User: What surface of the target, an HPt domain-containing protein from Niabella, does this nanobody cover?

Target: MLATMTEPVLHNAETPYNSLDYLKDLLGNDANAVNDILNEIKVQWQEDRLHLGQAVAATDLEEVKRLLHRIKSTFSPLGPGHVLYLGVVTNGESFLEKRGSLSGDQDYWQKFMEDTEQMVGALPKEAH

Starting nanobody: EVQLVESGGGLVQAGGSLRLSCVASGIPFLDAFLAWYRQPPGNERDWVATIFLDLPLYADSVKGRFTVSRDNAKNTLYLQMNSLEPEDTATYYCWDPFRGIWGQGTLVTVSS

Here is the predicted structure of the unmutated complex.
Amino acid sequence: MLATMTEPVLHNAETPYNSLDYLKDLLGNDANAVNDILNEIKVQWQEDRLHLGQAVAATDLEEVKRLLHRIKSTFSPLGPGHVLYLGVVTNGESFLEKRGSLSGDQDYWQKFMEDTEQMVGALPKEAH
Amino acid sequence: EVQLVESGGGLVQAGGSLRLSCVASGIPFLDAFLAWYRQPPGNERDWVATIFLDLPLYADSVKGRFTVSRDNAKNTLYLQMNSLEPEDTATYYCWDPFRGIWGQGTLVTVSS
């Protein structure tokens, strides 16, 4: 309920994006700053994935909720329409809210983490 | 009501220091990306500093002189400005990309 419900890209006809244009604009097209943020996203995601996997395996619902909020923040520099950010909102937070539990969903969360990992790995190392 | 309110600006001589604050209201700083921008007289807004999670980043022109930080319990973003130069004269704004609005800013004037 306290997620980013006040930023509903869901009502738009706009297509989610995977470009870095939002982040580049925020940092005045400073390529080094952009790359530092991207590296921090990648580093933080590795830790977040480990903890999320542990919380799912332990069926710790409150910890999974906390971690999804943290992961949303990890992807926030990419912008509210970025596929990584939207993936956490829709396939993470909204899915969990509808389910109300982790029961029976281990394969779902494994796929969520794998899909997110693939998208993080596709982030470029150097912006132009 | 959703607002960002900058404060702490003023007139200072070159070599001096100021600390700016930005207090968010309405939606707290839950997202991890926050930034300071400045608009020199007659010029466009320029990025100054960002804090992302625990990572501070700075524009080249302010590295070593400015420090960005935040206090989530107070919903406040800070900018400590040391060794101020006349080129630092600007209106300073904080920015949270998800609010999509600018505050009124706080004027910093550095005299030579």

Reply: A mostly helical face, with hydrophobic Leu26, Leu27, Ile37 and Pro77 bordered by acidic Asp36 and Glu40 and by Arg70 and Ser73. Numbering is sequential along each chain, not an antibody scheme. All structures and outcomes here are computed, not measured in a lab. Each mutant is built on and compared with the incumbent, the best design so far.

User: Can I order D31Q+F33Q without worrying about losing binding?

Reply: No, predicted binding drops sharply. In CDR1, Asp31 grazes target Ser73 and Ser76, while Phe33 rests on target Leu26 and Pro77. The mutant has no reliable placement. Losing the ring is a plausible cause, but the substitutions aren't separated.

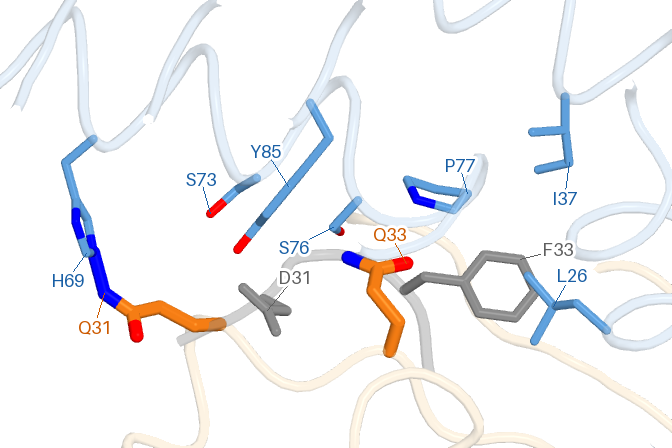
D31Q+F33Q near target Leu26, Ser73 and Pro77, with old side chains gray, new ones orange and target residues blue. In every panel, a dashed line is a polar contact in that particular model; the text goes by what most predictions agree on, which may be fewer bonds.

User: Does F33Y hurt binding?

Reply: Yes, badly, in the prediction. Tyrosine keeps the same partners, but the nanobody shifts and its framework Trp47 leaves target Ala33. The added hydroxyl may be awkward in this pose.

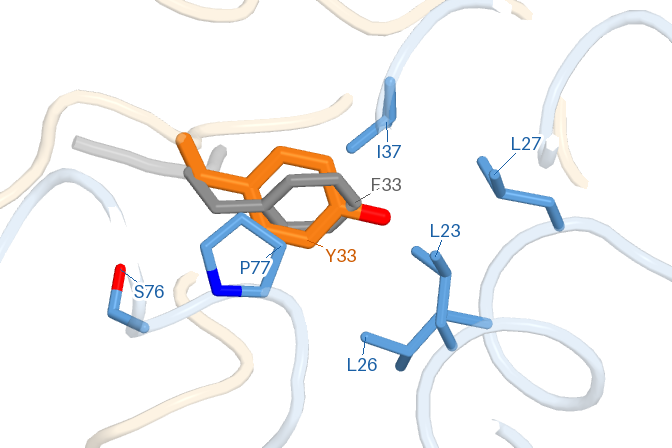
F33Y beside target Leu26 and Pro77.

User: Is F52S an upgrade or a downgrade?

Reply: A large predicted downgrade. Phe52 in CDR2 nestles among target Ile37, Glu40, Ile41, Thr74 and Pro77. Serine only skims the surface, probably too small and polar to fill that space. The nanobody moves, and its Leu53 and Leu55 lose contacts.

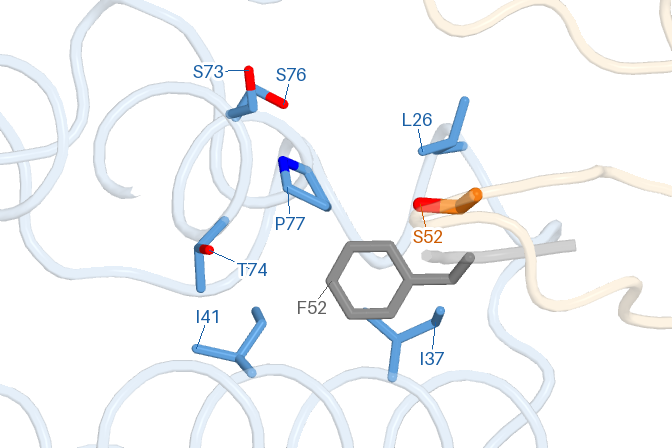
F52S near target Ile37, Ile41 and Pro77.

User: Does F33V sacrifice binding strength?

Reply: Yes, much of it is expected to go. Valine still reaches target Leu26 and Pro77, though binder Phe98 leaves target Ser76. Hydrophobicity alone seems insufficient without the ring's breadth.

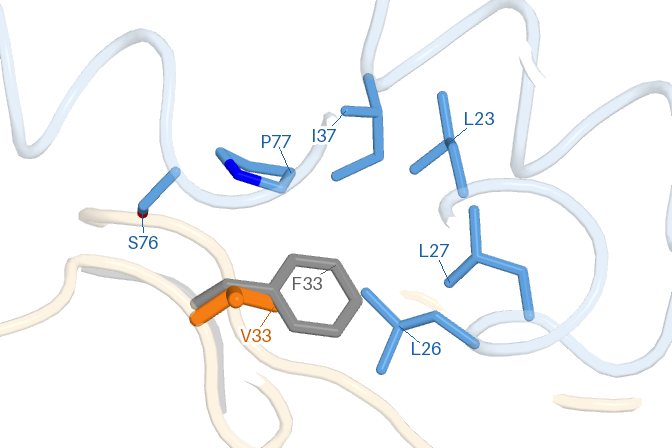
F33V beside target Leu26 and Pro77.

User: Is L30P+L57P going to bind worse?

Reply: Yes, far worse, as modelled. Binder position 30 has no stable contact either way. Leu57 in CDR2 lies against target Ala33, Asp36 and Ile37, and proline gives up Asp36. Either proline could also distort its loop.

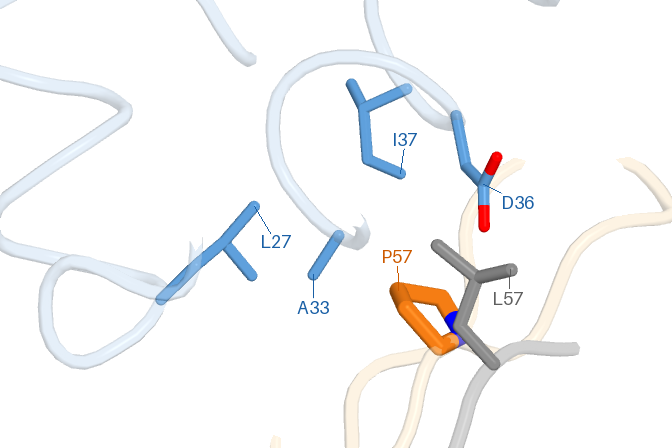
L57P near target Ala33, Asp36 and Ile37.

User: Does A32D+F33Y lose affinity?

Reply: No, it gains predicted affinity and becomes the incumbent. Ala32 only brushes target Ser73 and Ser76, whereas Asp32 forms a salt bridge with target Arg70 and hydrogen-bonds to Ser73 through side chain and backbone. Tyr33 keeps the ring's contacts. Since F33Y alone does poorly, the aspartate probably drives the gain.

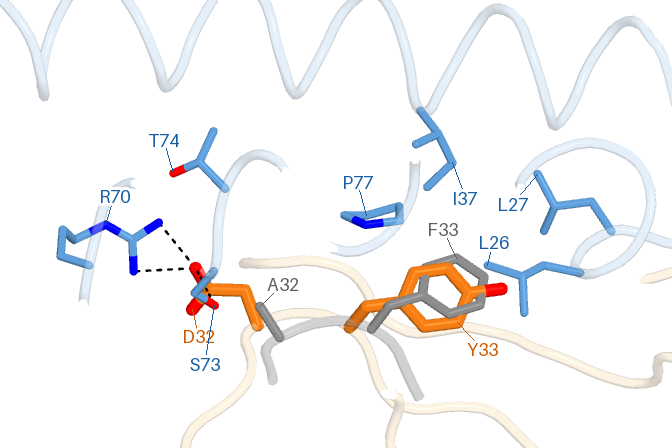
A32D+F33Y with target Leu26, Arg70, Ser73 and Pro77.

User: Can I order D32L+T50S without risking binding?

Reply: No, expect a steep drop. Leucine cannot make Asp32's salt bridge or side-chain hydrogen bond, and merely grazes target Ser73. In CDR2, Ser50 loses threonine's light touch on target Ile37. The lost polar bonds are the likelier cause.

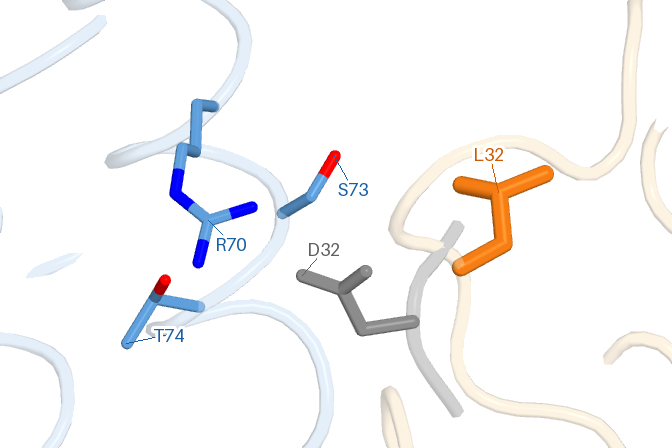
D32L near target Arg70 and Ser73.

User: Does D31P+G100R hurt binding?

Reply: Yes, severely, by prediction. Asp31 only skims target Ser73 and Gly100 in CDR3 has no lasting contact, yet the mutant cannot be placed reliably. Adding proline or removing glycine may disturb loop shape.

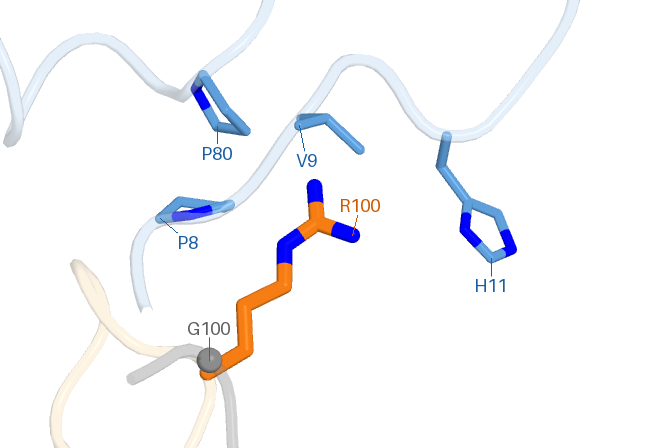
G100R near target Pro8, Val9 and His11.

User: Is Y33F an upgrade or a downgrade?

Reply: Neither; a sideways move in predicted binding, so Tyr33 stays. Phenylalanine keeps target Leu26 and Pro77 and adds Leu27. With Asp32 present either ring serves, which points to A32D as the source of the earlier gain.

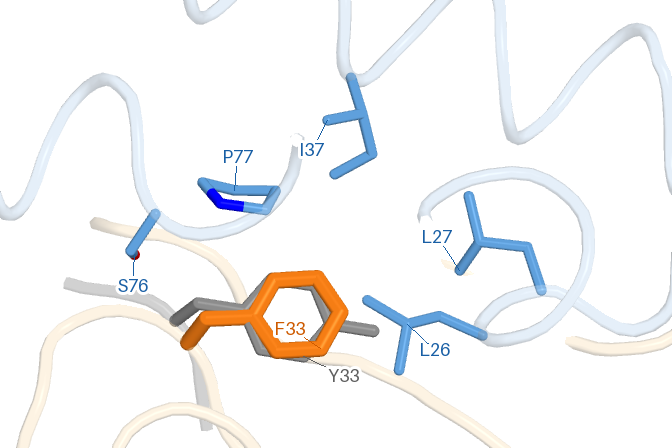
Y33F beside target Leu26, Leu27 and Pro77.

User: Does F52R sacrifice binding strength?

Reply: Yes, the computed loss is large. Phe52's seat around target Ile37 and Ile41 gives way to no dependable arrangement. Although target Glu40 is close, this largely hydrophobic spot probably suits a charge poorly.

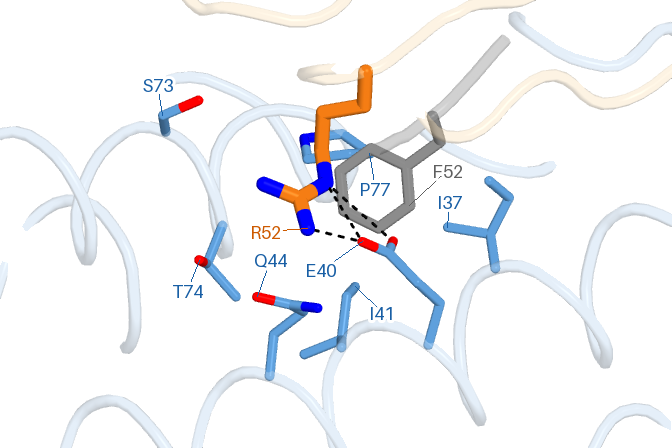
F52R near target Ile37, Glu40 and Ile41.

User: Is L30I+L55I going to bind worse?

Reply: Yes, much worse, in the model. Ile30 gains faint contact with target His69 and Ser73, while Ile55 in CDR2 keeps target Glu40 but loses Asp36. Such small contact changes don't explain so large a drop.

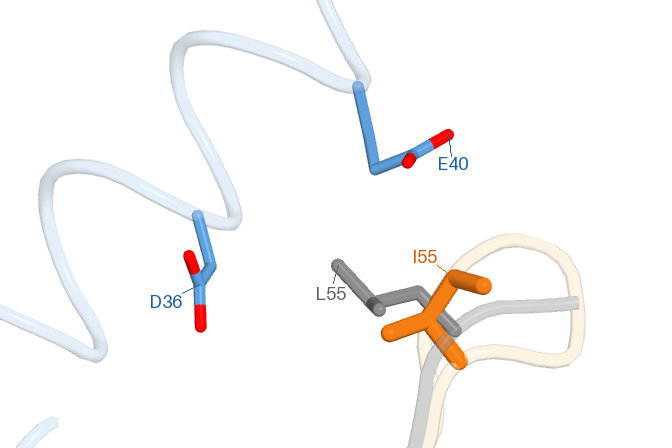
L55I beside target Asp36 and Glu40.

User: Does F52M lose affinity?

Reply: Yes, a great deal of predicted affinity. Of the ring's partners, methionine keeps only target Ile37, turning toward Leu23, Leu26 and Leu27. The nanobody shifts and its Asp32 loses a hydrogen bond to target Ser73. With serine and arginine also faring badly, the ring's shape appears to matter.

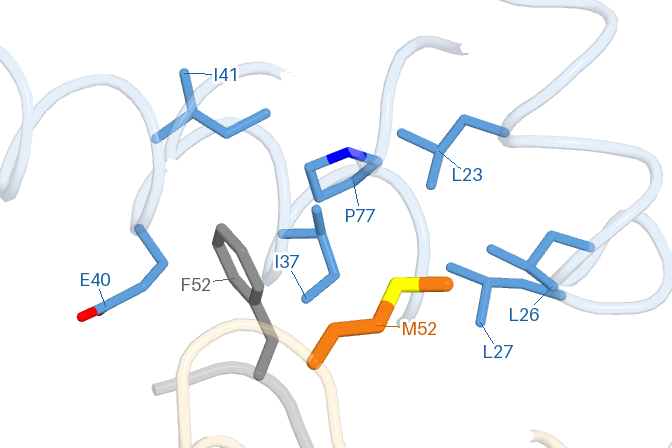
F52M among target Leu23, Leu26, Leu27 and Ile37.

User: Can I order D54R without losing binding?

Reply: Yes, predicted binding improves, making this the incumbent. Asp54 in CDR2 has no settled partner. As the pose adjusts, arginine forms salt bridges with target Glu40 and Glu47 and hydrogen-bonds to Gln44. A long, positive side chain apparently complements this acidic helix face.

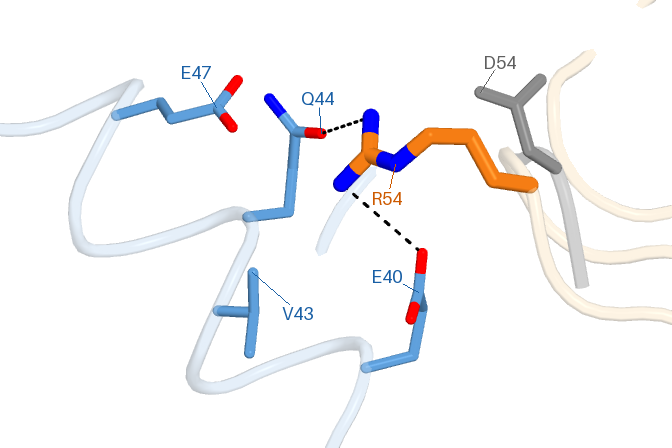
D54R with target Glu40, Gln44 and Glu47.

User: Does Y33M+L55Y hurt binding?

Reply: Yes, heavily, as computed. Met33 adds target Ile37 while Tyr55 loses it. The nanobody shifts, its Arg54 parts from target Glu40, and the bridge to target Arg70 passes from Asp32 to Asp31. Either the missing ring or the bulkier residue 55 could be responsible.

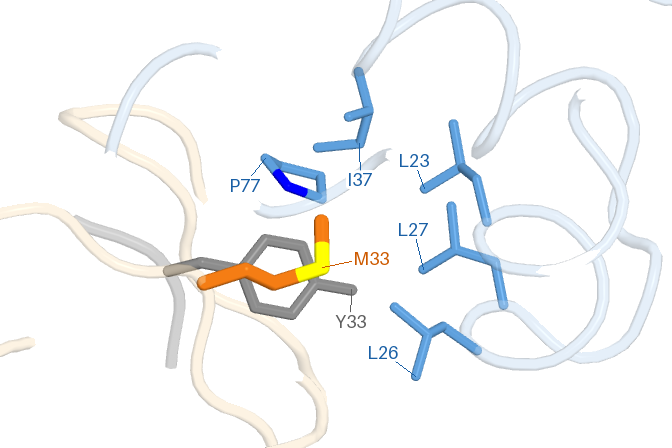
Y33M near target Leu26, Ile37 and Pro77.

User: Is L53H an upgrade or a downgrade?

Reply: A predicted downgrade. Like leucine, histidine lies against target Glu40 and Gln44, but its neighbor Arg54 loses its bonds to both, and Asp31 again takes over the bridge to target Arg70. Leucine may help position the arginine.

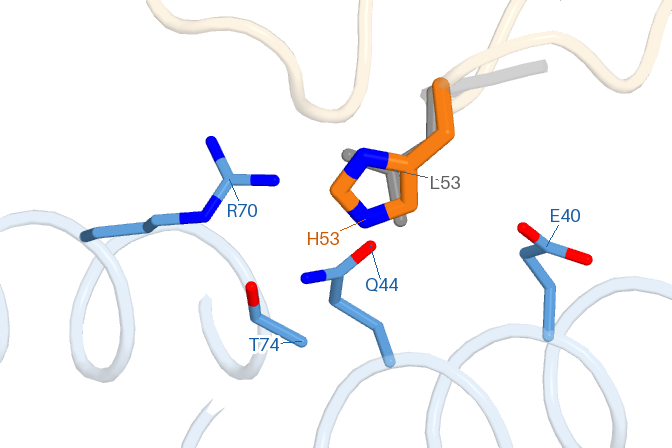
L53H beside target Glu40 and Gln44.

User: Does Y33F+L53V sacrifice binding strength?

Reply: Yes, modelled strength falls. Phe33 adds target Leu27 and Ile37, but the shorter Val53 hardly reaches target Glu40 and Gln44, and binder Arg54 lets go of Gln44 and Glu47. Y33F was neutral earlier, so valine is the likelier cause.

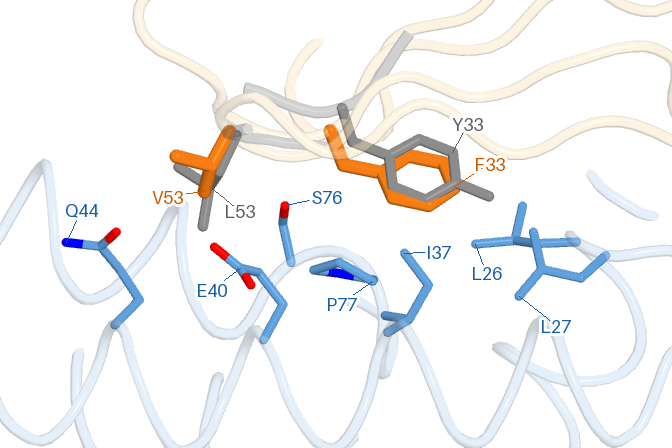
Y33F+L53V with target Leu26, Glu40, Gln44 and Pro77.

User: Is Y33V+L57E going to bind worse?

Reply: Yes, far worse, by prediction. Both positions keep their partners, but Glu57 puts negative charge beside target Asp36. The pose moves, breaking the bridges from Asp32 to target Arg70 and from Arg54 to target Glu40. Repulsion may contribute, though valine at 33 already did badly alone.

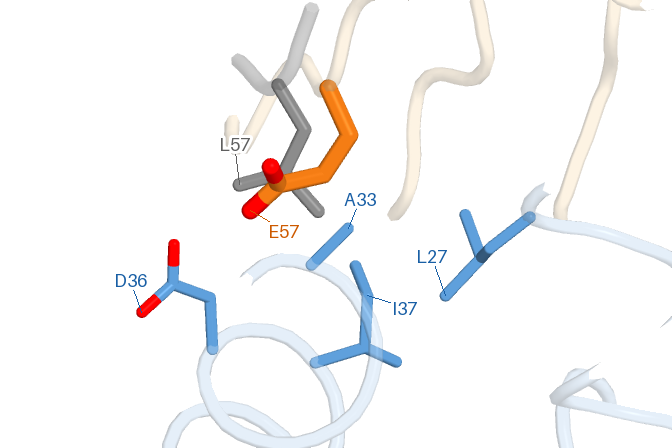
L57E near target Ala33, Asp36 and Ile37.

User: Does P56T+P97N lose affinity?

Reply: No, predicted affinity rises, and both substitutions are kept. Position 56 in CDR2 has no stable contact before or after. In CDR3, Pro97 leans on target Leu26, whereas Asn97 lies against target Tyr22 and hydrogen-bonds to it and to the Ser76 backbone. Asp31 replaces Asp32 opposite target Arg70. The asparagine's bonds plausibly help, but threonine could contribute through loop shape.

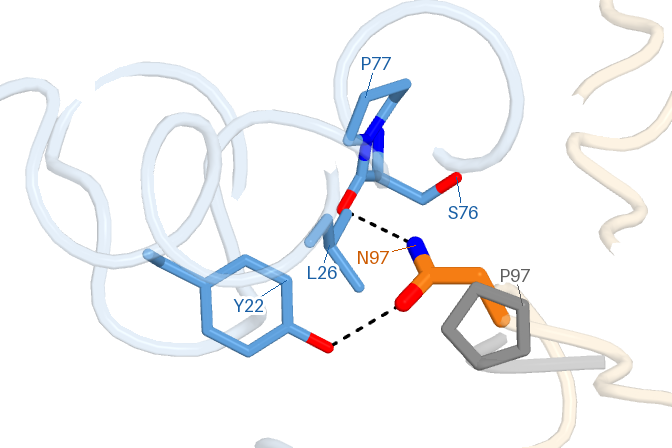
P97N with target Tyr22, Leu26 and Ser76.

User: Which design comes out best?

Reply: That last mutant, carrying A32D+F33Y+D54R+P56T+P97N. It is predicted to bind far better than the start, with a confidently modelled interface.

Final nanobody: EVQLVESGGGLVQAGGSLRLSCVASGIPFLDDYLAWYRQPPGNERDWVATIFLRLTLYADSVKGRFTVSRDNAKNTLYLQMNSLEPEDTATYYCWDNFRGIWGQGTLVTVSS

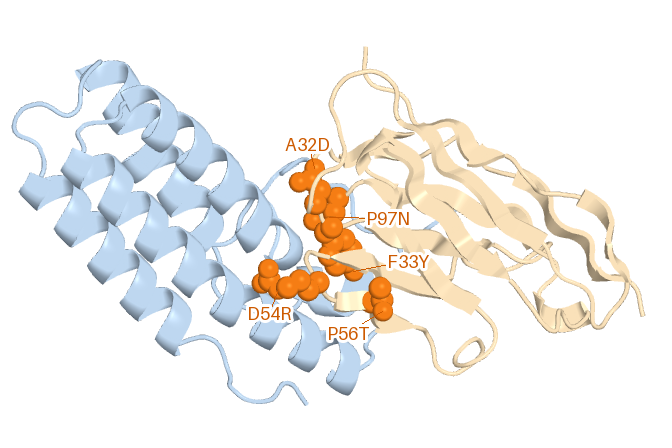
The final complex, target pale blue and binder pale orange, with side chains that differ from the start as orange spheres.

User: What does this target want from a binder?

Reply: The predictions favor an aromatic center with polar bonds around it. Keep binder Phe52 against target Ile37, Ile41 and Pro77, and a ring at 33 over target Leu26 and Pro77; tyrosine holds up only alongside Asp32. Leucine is favored at binder position 53 and is the safest choice at 55 and 57, where replacements come only in pairs.

Around the edge, they favor binder Asp31 and Asp32 facing target Arg70 and Ser73, Arg54 facing target Glu40 and Gln44, and Asn97, together with Thr56, reaching target Tyr22 and Ser76.

They disfavor non-aromatic residues at binder positions 33 and 52 and changes that pull Arg54 from its partners. Less certainly, avoid new prolines in CDR1 or CDR2 and negative charge beside target Asp36.